# Nanobody mutations against a DUF3368 domain-containing protein

The target is a DUF3368 domain-containing protein from Euryarchaeota.

Target sequence: MLVFDATPLIYLAKVGKLHLIGNISEKKVIPASVFEEVVVKGKEAGKTDALIIERLIEQGVFQVTEVKETDAHRELMKNKKLSKADVEVLALAKVEDGFAIVDEDYARWVAEVEDIKCGGTIYLIFSLLEKGVITKREAREIVDGIIEKGWFCSTDLYARILRRLEEKYH

Starting nanobody, numbered sequentially: QVQLQESGGGLVQAGGSLRLSCAASGSSPSIFRMGWYRQAPGKEREFVAAIDFLDFTKYADSVKGRFTISRDNAKNTVYLQMNSLKPEDTAVYYCAVRFMPRSTRKYWGQGTQVTVSS

Predicted starting complex, target first:
């Protein structure tokens, strides 16, 4: 199970590539609080990425799930630096022994401390590349495209992405 | 049918060096994240080092500055360079690997013995 935060959904939709996540075989889940943020509020704000995300949910690429209160959820709620959406993503990933898809550094750090499997938008892009769904050139274009749309990427991270793209595959 | 082949263990004098390897079979996907763990007799397995597909690394405090983890995607292999070895580094060393895109499953190697004599 892959559990999605808002940022990966928004930026892959903004570059017109979110549909490619349907090629990943794991069940893809959007917590109800993330759906409220990216679809409901996004549509109210007139964002075209919200319509793209909604259509992919309607097509069954993503499933919206209500996150039930668990011991993991209660413990994560004590962390005042996590948003409600972050808590839902991390708690659901922990309970389901799934994979949290988050880009925000603090949420990723909490995932490591809590022994929750996590990755970000870059993990998704490289997963598509590994499956042969996209080429190295297309992977580079997606990375550059999301940065152009406002996805934050440090110079250190960008250099690591480029080095990995230039490596030979086995 | 994922197979991991650990190698490079052995007997070395204190202050010496060893290089461990963990190679995934040629049919395996690329490595997403790999960690080295070690277990001394009568002790719990402990974390040593990890590396991900973007070369972000993490080290246990006890090995920082002495051990270096690296990877080679073309060979689907990860290395642990162990320098300035101490008798307390004596253990069975295990690799643990998560692959792309099947990163939800963790695979363990059989382990390789490292023995550091004084």
């Amino acid at each position: 199970m892959l559990v999605f935060d808002a940022t990966p959904l928004i930026y892959l939709a903004k570059v017109g590539k979110l549909h490619l996540i349907g090629n990943i075989s794991e069940k893809k889940v959007i917590p109800a609080s993330v759906f409220e943020e990216v679809v409901v509020k996004g549509k109210e704000a007139g964002k075209t990425d919200a319509l793209i995300i909604e259509r992919l949910i309607e097509q069954g690429v993503f499933q919206v799930t209500e996150v039930k209160e668990t011991d993991a959820h209660r413990e994560l709620m004590k962390n005042k630096k996590l948003s409600k959406a972050d808590v839902e993503v991390l708690a659901l990933a922990k309970v389901e022994d799934g994979f949290a898809i988050v880009d925000e550094d603090y949420a990723r750090w909490v995932a490591e401390v809590e022994d929750i499997k996590c990755g970000g938008t870059i993990y998704l892009i490289f997963s598509l590349l590994e499956k042969g769904v996209i080429t190295k050139r297309e992977a580079r274009e997606i990375v550059d495209g999301i940065i152009e749309k406002g996805w934050f990427c440090s110079t250190d991270l960008y250099a690591r992405i480029l080095r990995r793209l230039e490596e030979k595959y086995h | 049918q994922v197979q991991l082949q650990e190698s490079g263990g052995g007997l070395v004098q204190a202050g010496g060096s060893l290089r461990l390897s963990c190679a995934a079979s040629g049919s395996s996907p690329s490595i997403f994240r790999m960690g080295w763990y070690r277990q001394a007799p009568g002790k719990e397995r402990e974390f040593v080092a990890a590396i991900d597909f973007l070369d972000f690394t993490k080290y246990a405090d006890s090995v920082k500055g002495r051990f270096t983890i690296s990877r080679d995607n073309a060979k689907n292999t990860v290395y642990l360079q162990m320098n300035s070895l101490k008798p307390e580094d004596t253990a069975v060393y295990y690799c643990a690997v998560r692959f792309m895109p099947r990163s939800t499953r963790k695979y363990w190697g059989q382990g390789t013995q490292v023995t550091v004599s004084s």

All structures and binding effects described here are computed predictions, not laboratory measurements.

## Ser28→Val, Asp55→Asn

What happens when the nanobody's Ser28 and Asp55, whose backbones hydrogen-bond to the target's His170 and Arg160 respectively, become valine and asparagine?

The design scores far below the start and has no reliable predicted pose. Asparagine removes a negative charge near the target's Glu167, which might seem helpful, so the earlier contacts leave the drop unexplained.

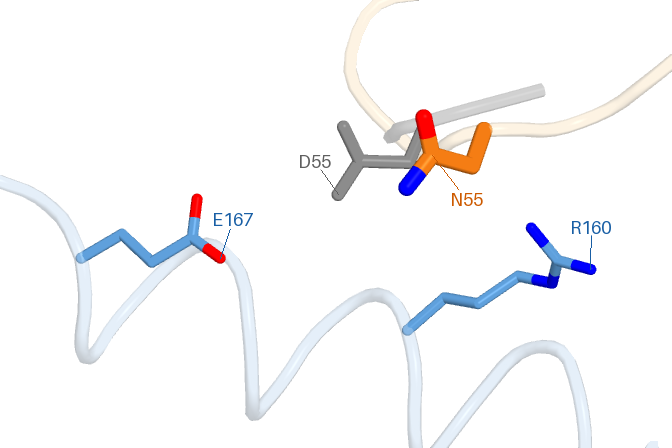
Asp55→Asn near target Arg160 and Glu167, with the old side chain gray, the new one orange and target residues blue. Only one of the repeated predictions is pictured each time, with dashes for its possible hydrogen bonds; only those that persist from model to model count as bonds in the text.

## Ser30→Asp, Ser103→Thr

Ser30 hydrogen-bonds to the target's Glu130, and Ser103 grazes its Phe99. How do aspartate and threonine compare?

They score far below the starting design. Asp30 forms a salt bridge with target Arg164, and Thr103 hydrogen-bonds to target Tyr123. However, position 30 loses its bonds to Glu130 and brings an acid beside it, which may outweigh those gains.

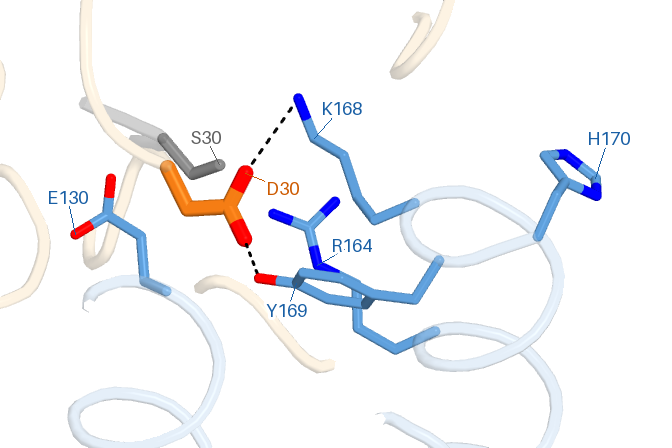
Ser30→Asp near target Glu130, Arg164 and Tyr169.

## Ser30→Gln, Leu54→Gly, Ser103→Asp, Thr104→Ile

What if these mutations alter Ser30 at the target's Glu130, Leu54 against its Ile122, Arg160, Ile161 and Arg164, and Ser103 and Thr104 near its Phe99?

The result falls far below the start, with no dependable pose. Removing leucine's nonpolar side chain is one plausible cause among several.

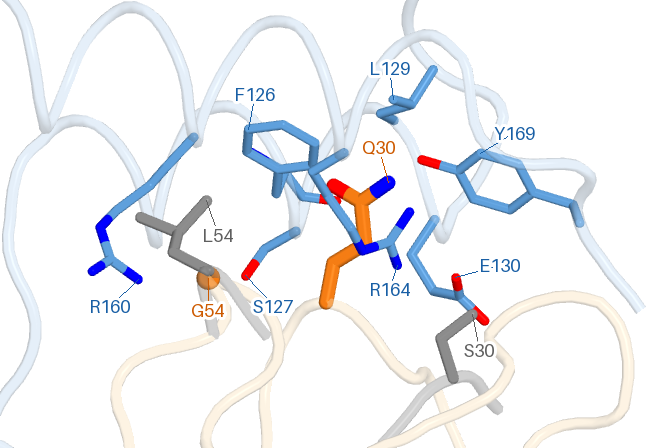
Leu54→Gly and Ser30→Gln, laid onto the earlier pose, near target Glu130, Arg160 and Arg164.

## Lys58→Ile, Thr104→Tyr

Lys58 brushes the target's Glu112, while Thr104 rests on its Phe99. How do isoleucine and tyrosine fare?

This design scores below the start. Ile58 lies against Glu112, and Tyr104 reaches target Glu26 and Lys117. The nanobody's Arg71 loses its salt bridge to Glu167, though the contacts reveal no clear cause.

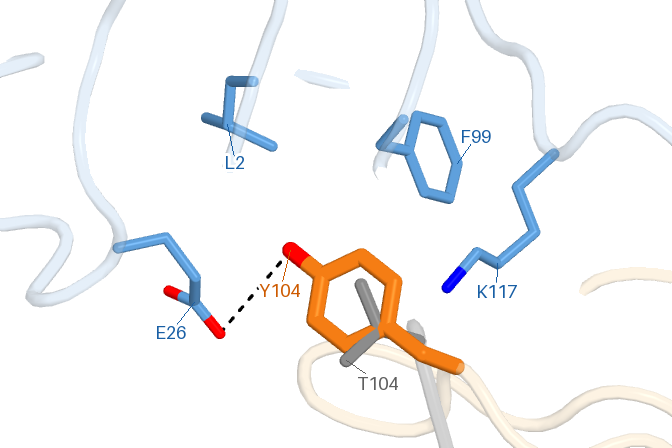
Thr104→Tyr near target Glu26, Phe99 and Lys117.

## Ser30→Thr

What does an added methyl group do to Ser30, the hydrogen-bond partner of the target's Glu130?

On its own, it puts the design far below the start and leaves the pose uncertain. Threonine keeps the hydroxyl, so the position probably tolerates little extra bulk or branching.

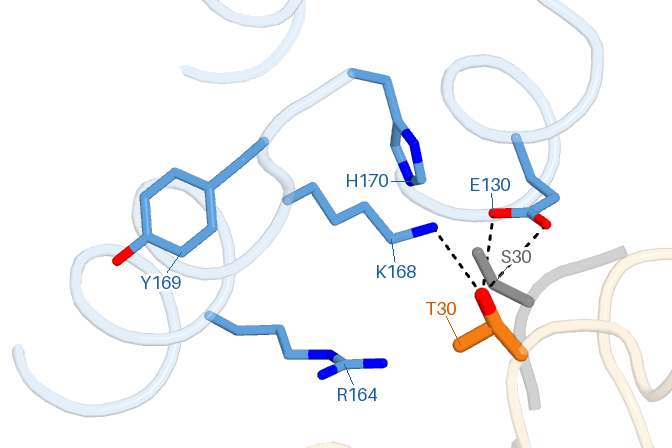
Ser30→Thr near target Glu130, Arg164 and Lys168.

## Asp55→Leu, Phe56→Ile, Lys58→Tyr, Ser103→Pro

Asp55's backbone bonds to the target's Arg160, and Phe56 leans on its Leu157 and Arg160. Lys58 and Ser103 only skim its Glu112 and Phe99, respectively. What comes of replacing them all?

The design scores above the start and becomes the best design so far. Tyr58 hydrogen-bonds to target Arg108 and lies against Trp109 and Glu112, while Pro103 meets target Phe99 and Tyr123. Leu55 keeps the backbone bond without a charge near Glu167. Together these changes probably offset Ile56's looser contact.

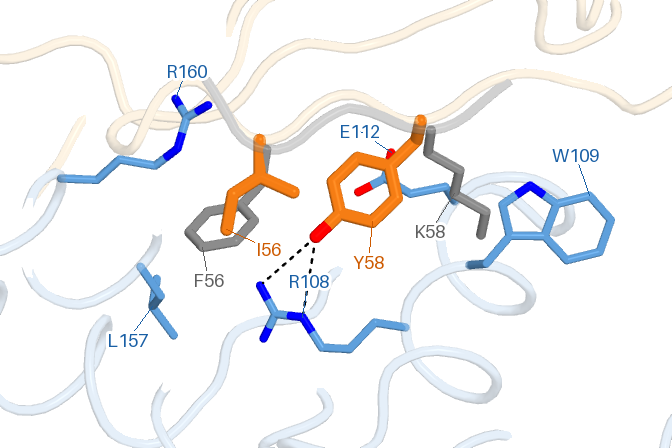
Lys58→Tyr and Phe56→Ile near target Arg108, Trp109, Leu157 and Arg160, with the old binder laid onto the new pose.

## Arg33→Leu, Leu54→Arg, Thr104→Pro

Arg33 forms a salt bridge with the target's Glu112, Leu54 nestles between its Arg160 and Arg164, and Thr104 grazes its Glu26 and Lys117. What do leucine, arginine and proline do here?

They score far below the best design so far, and no trustworthy pose emerges. Arg54 would put a positive charge among target arginines, a possible but unisolated cause.

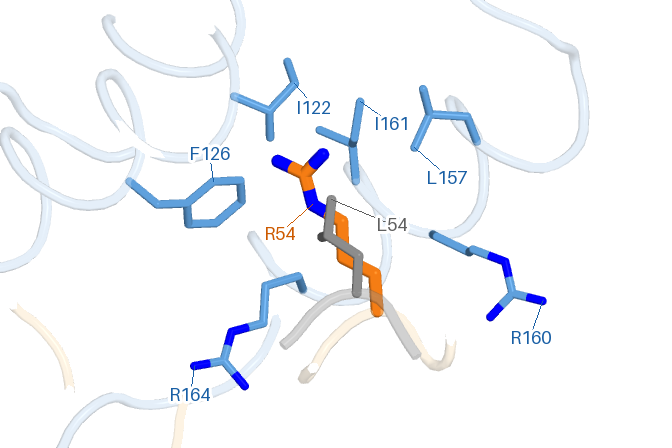
Leu54→Arg, laid onto the earlier pose, near target Ile122, Arg160 and Arg164.

## Pro101→Leu

Pro101 sits against the target's Glu130 and Lys131, with a backbone bond to its Tyr123. What changes with leucine?

The mutation scores above the best design so far and is kept. Leu101 also covers target Ser127, and the nanobody's Met100 now supplies the backbone bond to Tyr123. A longer nonpolar side chain and a freer backbone may help CDR3 settle against this helix.

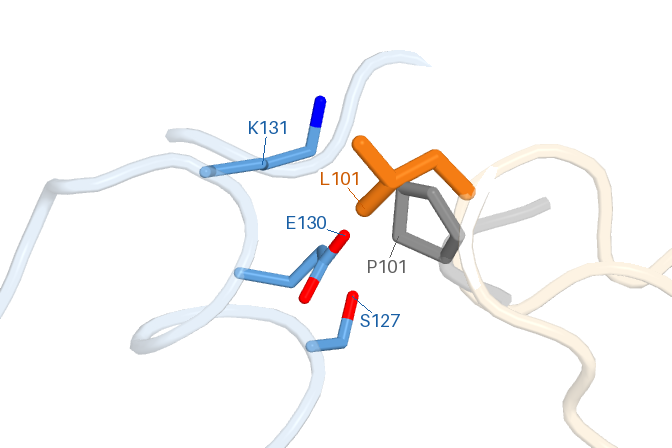
Pro101→Leu near target Ser127, Glu130 and Lys131.

## Ser30→Arg, Leu55→Phe, Thr104→Ala

Ser30 hydrogen-bonds to the target's Glu130 and Lys168, while the backbones of Leu55 and Thr104 bond to its Arg160 and Lys117. How do arginine, phenylalanine and alanine compare?

The combination lands below the best design so far. Arg30 forms salt bridges with target Glu130 and Glu167 but approaches the like charge of Arg164. Phe55 also meets Arg164, and Ala104 loses its backbone bond. Crowding around Arg164 may contribute.

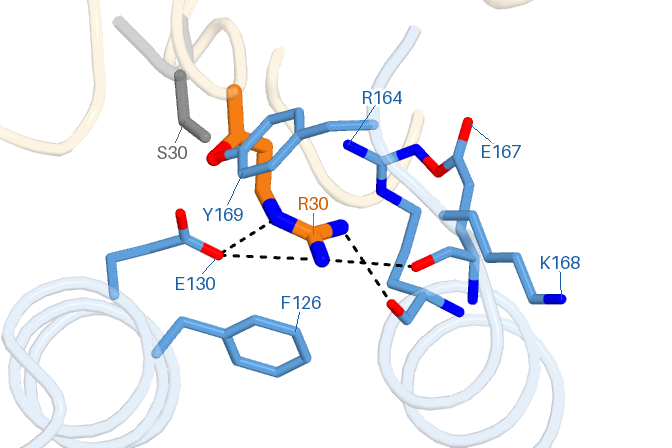
Ser30→Arg near target Glu130, Arg164 and Glu167.

## Met100→Ile

Met100 lies against the target's Tyr123 and Phe126. What does a branched side chain do there?

It scores about level with the best design so far and is not kept. Ile100 retains the backbone bond to Tyr123 but shifts toward target Ser127 and Glu130, apparently an even trade.

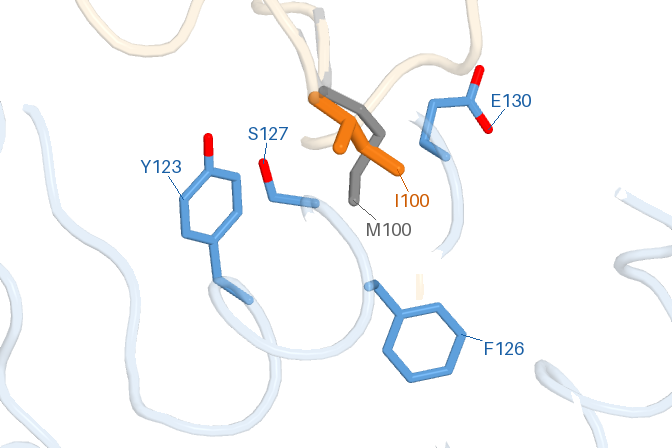
Met100→Ile near target Tyr123, Phe126, Ser127 and Glu130.

## Arg33→Thr, Arg98→Tyr, Arg105→Asn

Arg33 and Arg98 both form salt bridges with the target's Glu112. Arg33 also sits near its Arg108, and Arg98 and Arg105 near its Lys117. What follows when all become neutral?

The design scores above the best design so far and replaces it. Tyr98 fits among target Phe99, Glu112, Lys117 and Cys118, hydrogen-bonding to Glu112 and the Cys118 backbone. Thr33's backbone bonds to target Tyr123, and Asn105 bonds to Lys117. Neutral polar groups may suit this surface of mixed charges better than arginines do.

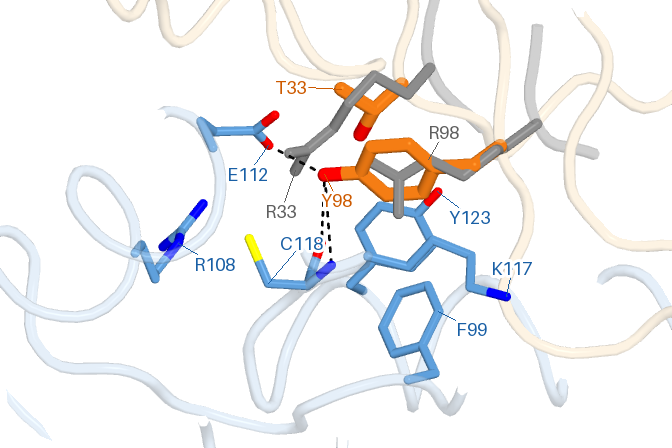
Arg98→Tyr and Arg33→Thr near target Phe99, Glu112, Lys117 and Tyr123.

## Ile31→Val, Asn105→Arg

Ile31 contacts the target's Tyr123, Phe126 and Glu130, and Asn105 hydrogen-bonds to its Lys117. What if Ile31 is shortened and position 105 returns to arginine?

The pair scores far below the best design so far, without a reliable pose. Reduced nonpolar contact or a positive charge beside Lys117 could be responsible.

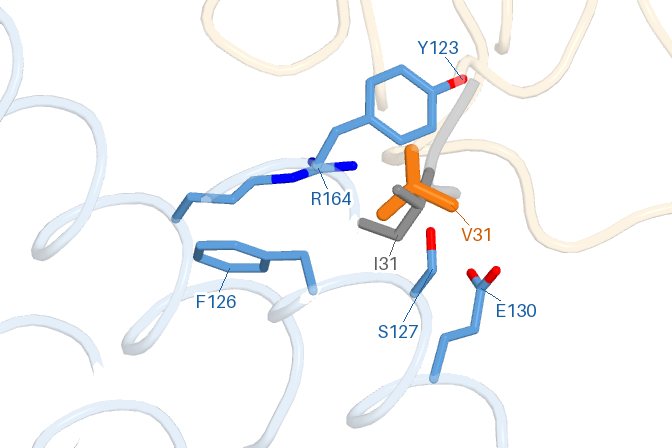
Ile31→Val, laid onto the earlier pose, near target Tyr123, Phe126 and Glu130.

## Tyr58→Arg, Tyr98→Trp, Leu101→Met

Tyr58 bonds to the target's Arg108 and Tyr98 to its Glu112, while Leu101 now reaches a patch including its Leu2, Ile24 and Leu128. How do arginine, tryptophan and methionine fare?

Together they come in far below the best design so far. Arg58 pairs with target Glu112 but leaves Trp109 and lies near the positive Arg108. Trp98 retains only target Lys117, and Met101 loses Leu2 and Leu128. Each site seems to fit less closely.

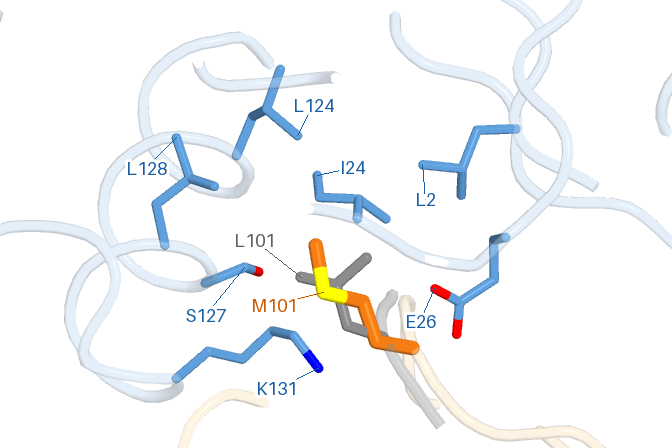
Leu101→Met near target Leu2, Ile24 and Leu128.

## Ser30→Thr, Tyr98→Phe, Leu101→His, Lys106→Arg

Ser30 bonds to the target's Glu130 and Arg164, Tyr98 to its Glu112 and Cys118, and Lys106 to its Asp115, while Leu101 covers the patch around its Ile24. What do these substitutions bring?

The design scores far below the best design so far. The pose shifts: His101 grazes target Phe152, and the other mutated residues make no consistent contact. Ser30→Thr was damaging alone, so the drop says little about the others.

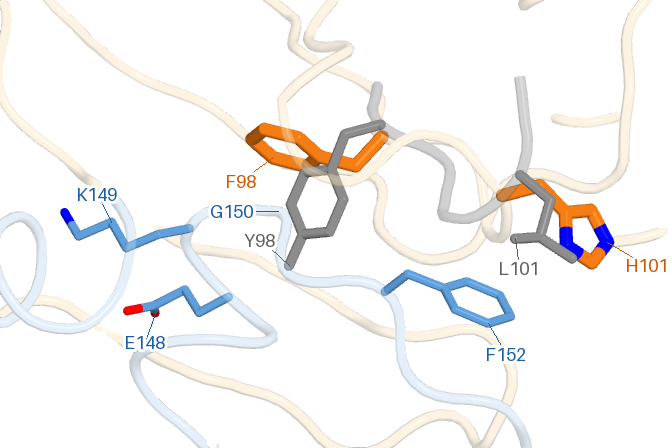
Tyr98→Phe and Leu101→His, with the old binder laid onto the new pose and target Glu148, Lys149 and Phe152 drawn.

## Leu54→Ser, Tyr98→Asp, Phe99→Met

Leu54 rests by the target's Ile161, Tyr98 bonds to its Glu112, and the nanobody's Phe99 brushes the target's Phe99 and Tyr123. What happens with serine, aspartate and methionine?

The result ranks far below the best design so far, and its pose is uncertain. Ser54 would give up nonpolar contact and Asp98 would put an acid near Glu112, both plausible costs.

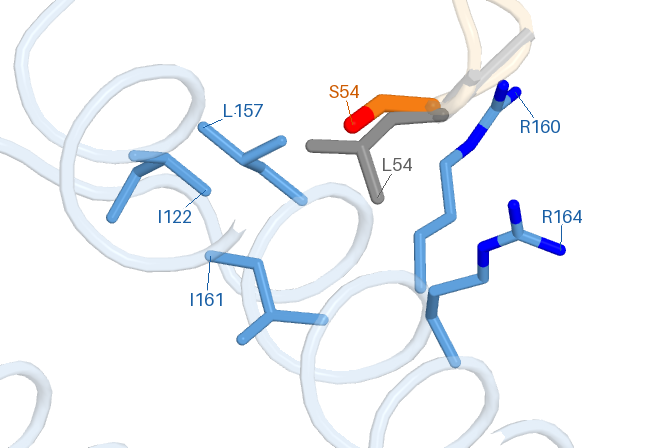
Leu54→Ser, laid onto the earlier pose, near target Ile122, Arg160 and Ile161.

## Phe32→Asn, Tyr58→His

Phe32 now only skims the target's Tyr123, while Tyr58 contacts its Arg108, Trp109 and Glu112. How do asparagine and histidine compare?

They score above the best design so far, and both are carried forward. His58 stays against Arg108 and Trp109 and hydrogen-bonds to target Asp105. Asn32 remains peripheral, but neighboring Thr33 gains a side-chain bond to Tyr123. Either new bond may help.

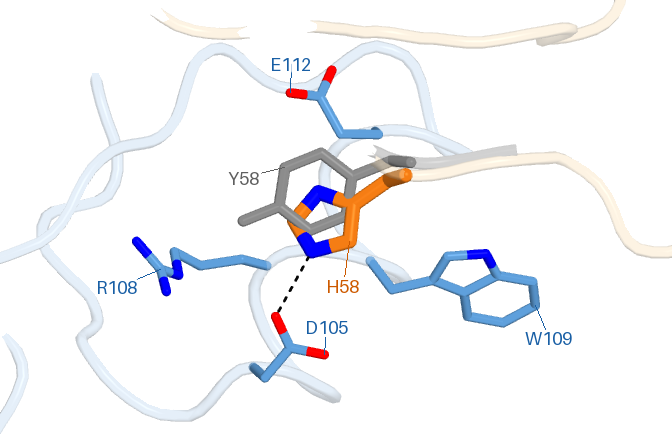
Tyr58→His near target Asp105, Arg108 and Trp109.

## Phe53→Trp, Ile56→Ser, Arg102→Gly, Lys106→Pro

Phe53 sits among the target's Ile122, Tyr123, Phe126 and Arg164, and Lys106 pairs with its Asp115. Ile56 grazes its Leu157 and Arg160, and Arg102 its Glu26. What comes of changing them together?

The design drops far below the best design so far, with no credible pose. Tryptophan may be too bulky for the site, and proline cannot keep the salt bridge, but neither is tested alone.

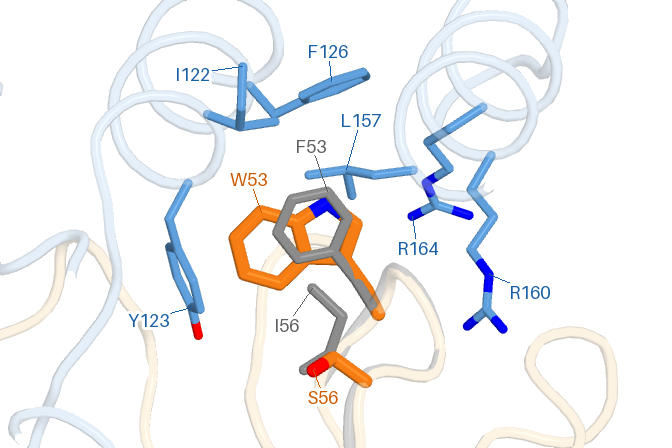
Phe53→Trp and Ile56→Ser, laid onto the earlier pose, near target Ile122, Phe126 and Leu157.

## Asn32→Tyr, Met100→Ile

Asn32 brushes the target's Tyr123, and Met100 now reaches among its Leu2, Phe99, Ile101, Tyr123, Leu124 and Ser127. How do tyrosine and isoleucine fare?

This pair scores below the best design so far. Tyr32 adds little contact, and Ile100 keeps only Phe99 and Tyr123. The same mutation at 100 made little difference earlier, so methionine's reach may matter only in this deeper fit, although Tyr32 could also be responsible.

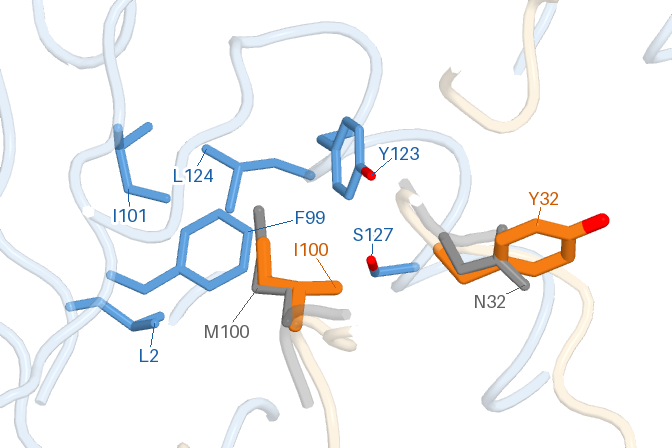
Met100→Ile and Asn32→Tyr near target Leu2, Phe99, Tyr123 and Leu124.

## The resulting nanobody

The best design overall carries Phe32→Asn, Arg33→Thr, Asp55→Leu, Phe56→Ile, Lys58→His, Arg98→Tyr, Pro101→Leu, Ser103→Pro and Arg105→Asn. It scores far above the start, with a confidently predicted interface.

Final sequence: QVQLQESGGGLVQAGGSLRLSCAASGSSPSINTMGWYRQAPGKEREFVAAIDFLLITHYADSVKGRFTISRDNAKNTVYLQMNSLKPEDTAVYYCAVYFMLRPTNKYWGQGTQVTVSS

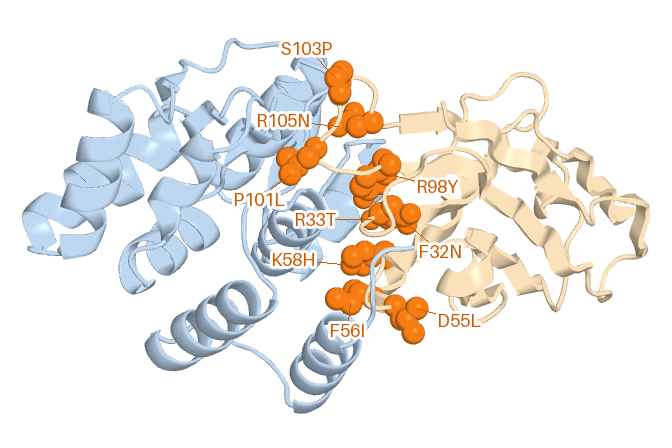
The final complex, with the target pale blue, the nanobody pale orange and side chains that differ from the start as orange spheres.

## What the predictions favor

The predictions favor nonpolar side chains around the target helix bearing Tyr123 and Phe126. The nanobody's Ile31 and Phe53 cover these rings, Leu54 lies against target Ile161 and the flanking arginines, Met100 reaches toward target Leu2 and Leu124, and Leu101 meets target Ile24 and Ser127.

At charged target surfaces, they mostly favor neutral hydrogen-bonding groups: a small serine at 30 for Glu130 and Arg164, histidine or tyrosine at 58 against Arg108 and Trp109, tyrosine at 98 for Glu112 and Cys118, and asparagine at 105 for Lys117. Thr33 bonds to target Tyr123, and Lys106 supplies a salt bridge to target Asp115.

They argue against enlarging Ser30 and, less directly, against replacing Leu54 or Tyr98 or placing arginine beside the target's positive charges. New salt bridges do not guarantee a better design. The clearest evidence concerns Ser30→Thr and Pro101→Leu, each tested alone, while most other preferences are inferred from grouped mutations.